Mutating an antibody Fv against a PqqD family protein

The surface covered by this antibody Fv lay on a PqqD family protein from Bacillota, where an extended loop ran into a group of helices. It mixed hydrophobic side chains with exposed backbone and several polar or charged residues. All structures and changes in binding described here were predicted by computation, and none was confirmed by measurement.

Target sequence: MDQNTNPEARNGDRKYRVRPGFVLREIAGEAAIIPVDGQGAFGNAIMAPNQTAAFLWKAFEQPRTIEEVVAAALEQFDAPRDTIRPAVEKFVMESLNLKTFEEVV

Starting design: VH: QVQLQQPGAELVQPGTSVRLSCKASGYPITFYSMHWVKQRPGQGLEWIGEINPLKDSSNYNEKFKTKATLTVDKSSSTAYMQLSSLTSEDSAVYYCTRRLDFLPNFDYWGQGTLVTVSA VL: DIQMTQSPASLSASVGETVTITCRASGNILNLLAWYQQKQGKSPQLLVYNTDFLADGVPSRFSGSESGTQYSLKINSLQPEDFGSYYCQHGLLPPLTFGSGTKLELK

Numbering is sequential along each chain. Binder residues are marked HC (heavy chain) or LC (light chain), and all others belong to the target. Each step was made on the running best, initially the starting design.

The first step was HC F102L. In the third heavy-chain loop, HC Phe102 lay among Ile33, Met47, Pro49, Ala53, Trp57, Phe91 and Leu98, its backbone hydrogen bonded to that of Ala48. The mutation lowered predicted affinity. Leucine kept the backbone bond and reached Ser95, but lost Ile33, Pro49 and Ala53, suggesting that it filled this hydrophobic pocket less completely.

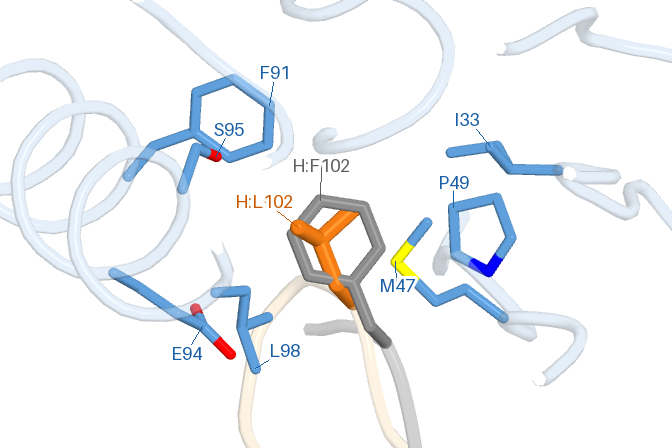
HC F102L is shown with the old side chain gray, the new one orange, and target residues including Ile33, Met47 and Phe91 blue. Only one of the repeated predictions is pictured each time, with dashes for its possible hydrogen bonds; the text goes by what most predictions agree on, which may be fewer bonds.

Next came HC F31N/N52S. In the first heavy-chain loop, HC Phe31 rested against Thr52, Phe77, Ile84 and Ala87, while HC Asn52, in the second, hydrogen bonded to Gln51. Against the target, the variant was predicted to perform far worse than the running best. It could not be placed reliably, so the loss of aromatic packing and of the hydrogen bond both remained possible causes.

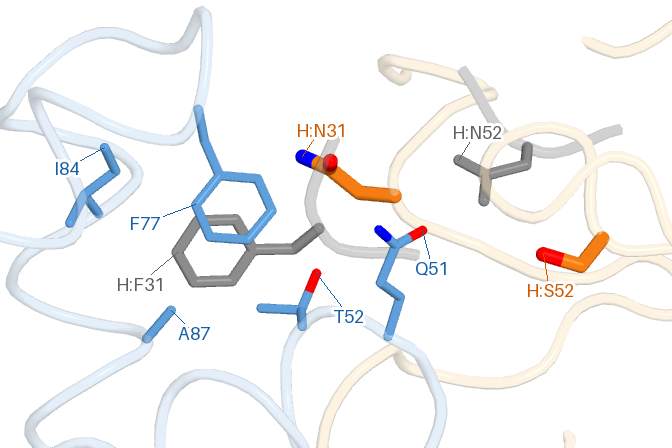
HC F31N/N52S is shown with target Gln51, Thr52, Phe77 and Ile84.

HC R99Q/D101L altered the third loop. HC Arg99 hydrogen bonded to the Ala48 backbone and leaned on Asn50, while HC Asp101 bonded to Asn50 and touched Ala53 and Phe91. Versus the running best, the variant was modelled as much the weaker binder. Leucine kept a backbone bond to Asn50, but glutamine only grazed that residue and lost the Ala48 bond, which may have loosened the loop.

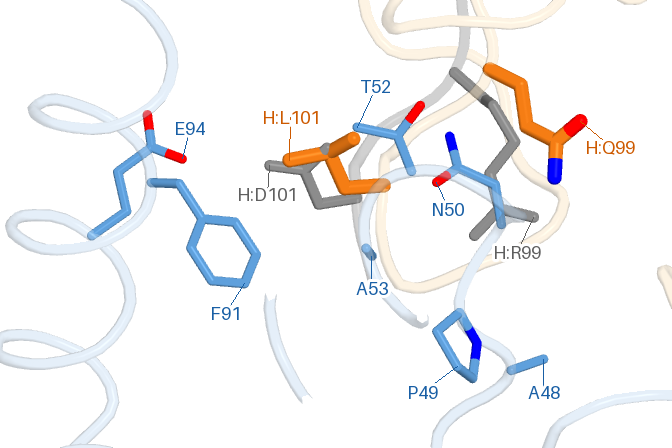
HC R99Q/D101L is shown with target Ala48, Asn50, Thr52 and Phe91.

HC L100W/LC N50Q involved both chains. HC Leu100 bonded through its backbone to target Asn50, and LC Asn50, in the second light-chain loop, brushed Phe42 and Ala45. The pair raised predicted affinity and was carried forward. Tryptophan lay against Phe42 and Leu98, and glutamine settled on Ala45. The larger side chains probably closed gaps at the interface, though their contributions could not be separated.

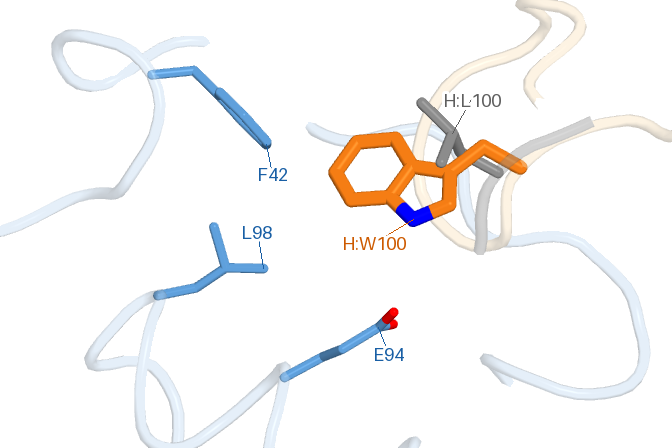
HC L100W is shown with target Phe42, Glu94 and Leu98.

HC F31R/L54V replaced two residues that shared Phe77: HC Phe31, which also met Thr52, Ile84 and Ala87, and HC Leu54 in the second loop. In the prediction, this variant performed far worse than the running best. No dependable bound arrangement emerged. Putting a charge on a largely nonpolar patch while shortening its neighbor plausibly undermined the packing there.

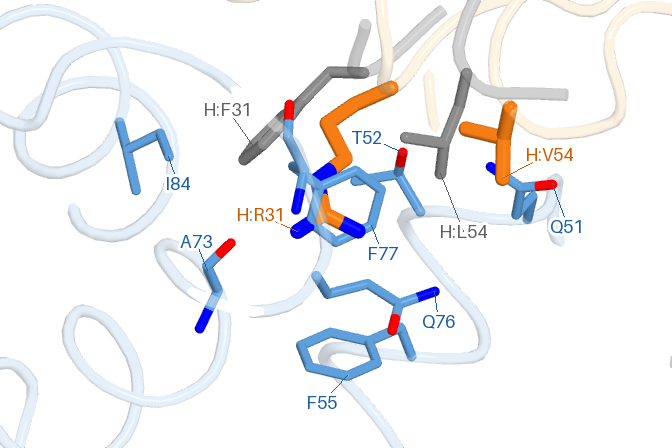
HC F31R/L54V is laid onto the earlier design's pose, beside target Thr52, Phe77 and Ile84.

HC D101F came next. HC Asp101 shared a backbone hydrogen bond with Asn50, touched Ala53 and sat near Glu94, another negative charge. The variant was expected to be the stronger binder and became the running best. Phenylalanine preserved the backbone bond and contacted Thr52, Ala53 and Phe91. It likely helped both by removing repulsion and by covering nonpolar surface.

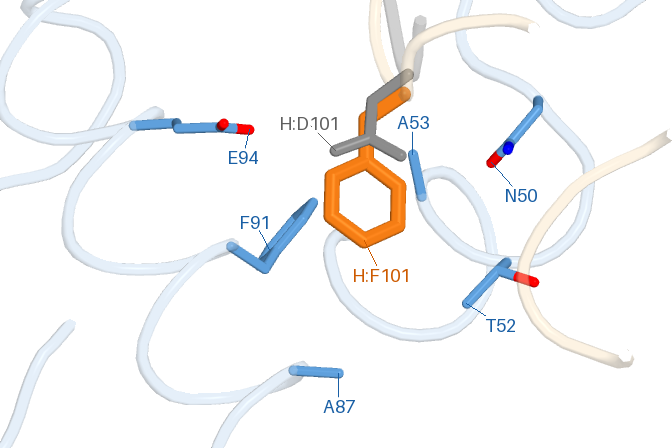
HC D101F is shown with target Asn50, Ala53, Phe91 and Glu94.

HC P28V/F102N changed HC Pro28, which sat on helical residues Thr83, Ile84 and Ala87, and HC Phe102, now against Ile33, Met47, Phe91 and Leu98. Together they sharply lowered predicted affinity. The binder's position became uncertain. A small amide probably suited the hydrophobic pocket poorly, and removing proline may also have relaxed the first loop.

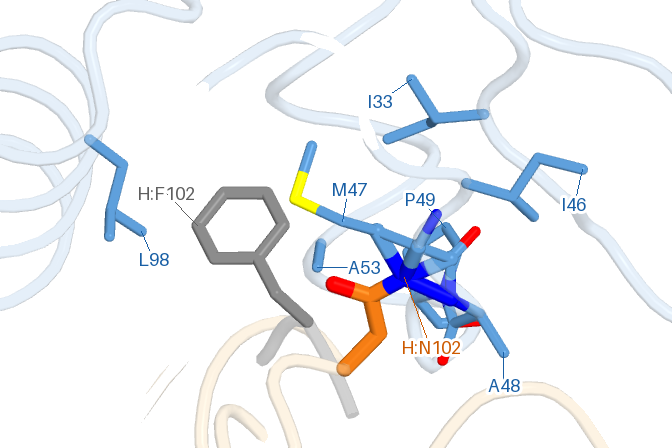
HC F102N is shown with target Ile33, Met47, Ala48 and Leu98.

LC L93F enlarged a leucine in the third light-chain loop that only skimmed Glu30. Against the target, the variant was computed to perform about on par with the running best, and it was not kept. The ring lay against Glu30, and LC Leu92 reached Ala48. Contact with a charged side chain at the rim presumably offered little hydrophobic benefit.

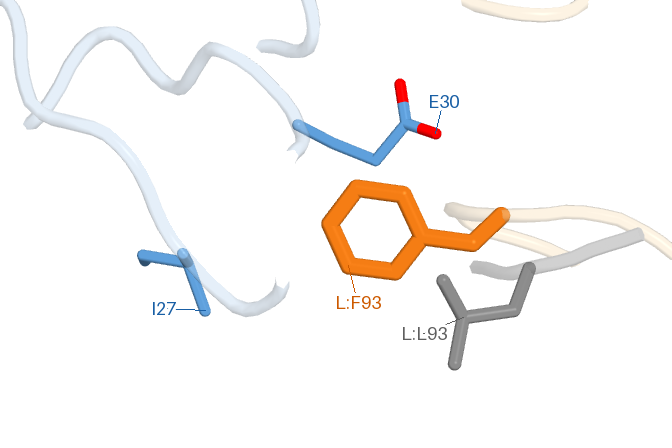
LC L93F is shown with target Ile27 and Glu30.

In HC R99D/LC F53A, the arginine bonded to Ala48 was replaced along with LC Phe53, which covered Ala41 and Phe42. Versus the running best, this was predicted to be the weaker binder. Aspartate hydrogen bonded to Asn50 instead of Ala48, and alanine made only a glancing contact with Leu98. Either the lost backbone bond or the lost aromatic cover could have been responsible.

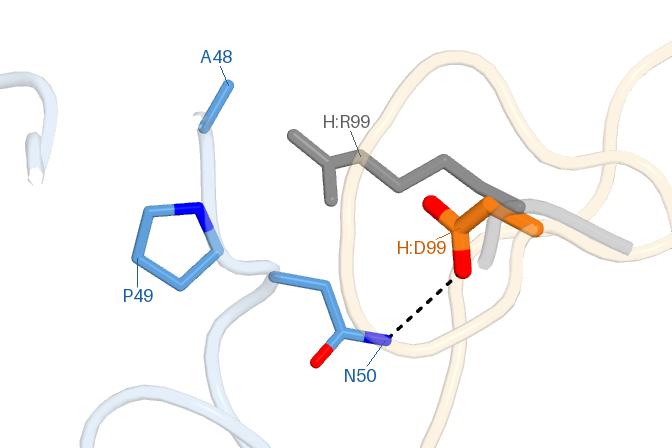
HC R99D is shown with target Ala48, Pro49 and Asn50.

HC R99L/F102N changed two residues that held the Ala48 backbone, with HC Arg99 also touching Asn50 and HC Phe102 occupying the pocket by Met47. The mutations greatly lowered computed affinity. The model settled on no trustworthy complex. A likely reading was a double mismatch, with a nonpolar side chain at a polar site and a polar one at a nonpolar site.

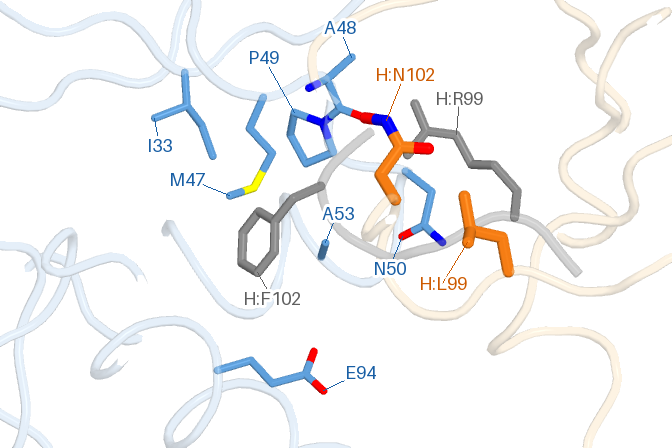
HC R99L/F102N is shown with target Ile33, Met47, Ala48 and Asn50.

HC F101L/LC Q50N followed. HC Phe101 contacted Thr52, Ala53 and Phe91, while LC Gln50 by now touched Phe42 and Ala45 and hydrogen bonded to the Ile46 backbone. The variant was predicted to perform worse than the running best. Leucine retained the same partners, whereas the shorter asparagine lost the Ile46 bond and most of its packing. That pointed toward the light chain, although leucine's smaller surface may also have mattered.

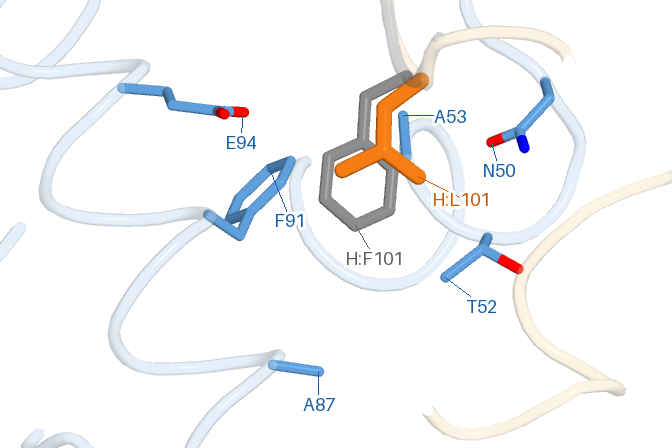
HC F101L is shown with target Asn50, Thr52, Ala53 and Phe91.

HC Y32F/S33Q altered neighbors in the first loop. HC Tyr32 scarcely reached Asn50, and HC Ser33 had no consistent target partner. The variant was modelled as the stronger binder and became the running best. Phenylalanine remained marginal, but glutamine hydrogen bonded to Asn50, and HC Phe101 exchanged Thr52 for Leu56. Glutamine's longer reach was a plausible explanation, though neither mutation was tried alone.

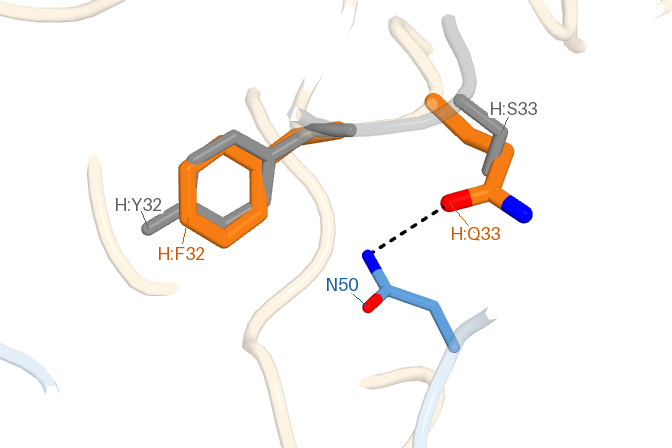
HC Y32F/S33Q is shown with target Asn50.

HC P28N/F31Y stayed in that loop. HC Pro28 now lay on Ala79, Thr83 and Ile84, while HC Phe31 kept its packing around Phe77 and bonded through its backbone to Asn50 and Thr52. The pair steeply lowered predicted affinity. New contacts could not be assigned with confidence. The patch may have had no room for an added hydroxyl, or the loop may have needed proline's rigidity.

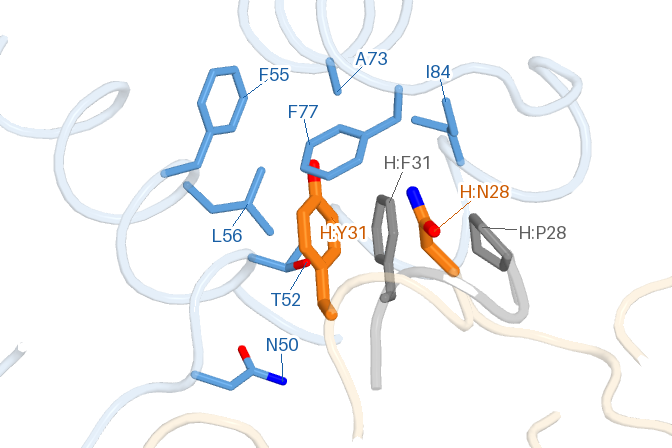
HC P28N/F31Y is laid onto the earlier design's pose, beside target Thr52, Leu56, Phe77 and Ile84.

HC R99I changed only the arginine that bonded to Ala48 and rested on Asn50. Against the target, it was computed to perform far worse than the running best. Isoleucine lost the Ala48 bond and hardly met Asn50, and both HC Phe31 and HC Gln33 lost their bonds to Asn50. Arginine therefore seemed to support a polar network that a branched hydrocarbon could not.

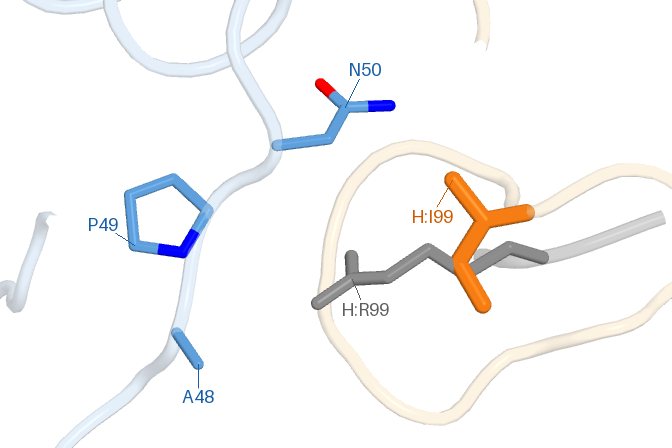
HC R99I is shown with target Ala48, Pro49 and Asn50.

HC F32W/F102Y enlarged two aromatic residues. HC Phe32 just brushed Asn50, and HC Phe102 sat among Ile33, Met47, Phe91 and Leu98. Versus the running best, the variant was expected to be a far weaker binder. Yet tryptophan reached Ala87, and tyrosine kept the pocket contacts while hydrogen bonding to Ser95 and Thr100. The contacts did not explain the result, though crowding or the cost of burying a hydroxyl might have contributed.

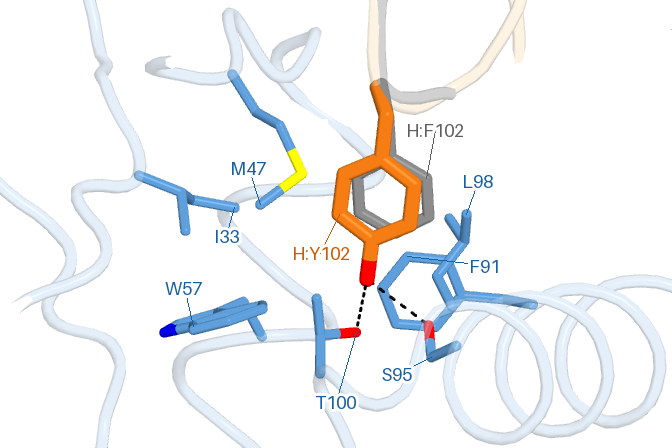
HC F102Y is shown with target Trp57, Phe91, Ser95 and Thr100.

The best design overall carried HC Y32F/S33Q/L100W/D101F and LC N50Q. It was predicted to bind far better than the start, with a confidently modelled interface.

Final design: VH: QVQLQQPGAELVQPGTSVRLSCKASGYPITFFQMHWVKQRPGQGLEWIGEINPLKDSSNYNEKFKTKATLTVDKSSSTAYMQLSSLTSEDSAVYYCTRRWFFLPNFDYWGQGTLVTVSA VL: DIQMTQSPASLSASVGETVTITCRASGNILNLLAWYQQKQGKSPQLLVYQTDFLADGVPSRFSGSESGTQYSLKINSLQPEDFGSYYCQHGLLPPLTFGSGTKLELK

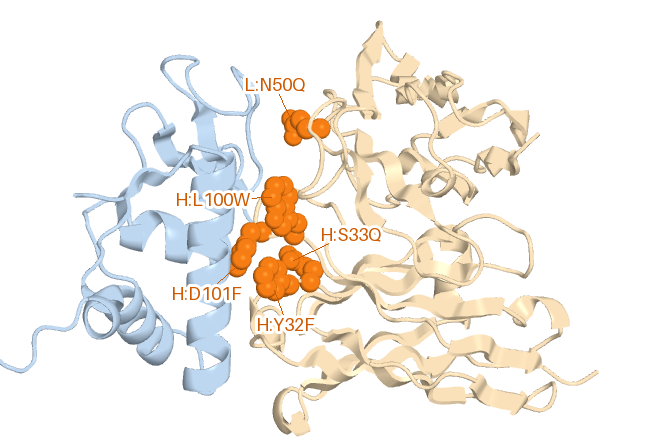
The whole final complex is shown with the target pale blue, the binder pale orange and side chains that differ from the start as orange spheres.

For this target, the predictions favored aromatic packing around a polar center. On the hydrophobic surface they preferred HC Phe102 in the pocket by Ile33 and Met47, HC Phe101 against Ala53, Leu56 and Phe91, and HC Trp100 beside Glu94 and Leu98. Among the gains, only HC D101F was isolated. They also favored retaining HC Pro28, HC Phe31 and HC Leu54 around Phe77 and Ile84, although that evidence came from paired mutations.

At the polar center, the predictions favored long hydrogen-bonding side chains, with HC Arg99 reaching the Ala48 backbone and HC Gln33 reaching Asn50. On the light chain, they favored designs with LC Gln50 and with LC Phe53 over Phe42. The changes to avoid, by these predictions, were replacing HC Arg99, leaving an acid at HC position 101, and putting smaller or more polar residues at HC positions 31 and 102, where even tyrosine appeared only in variants modelled as much weaker.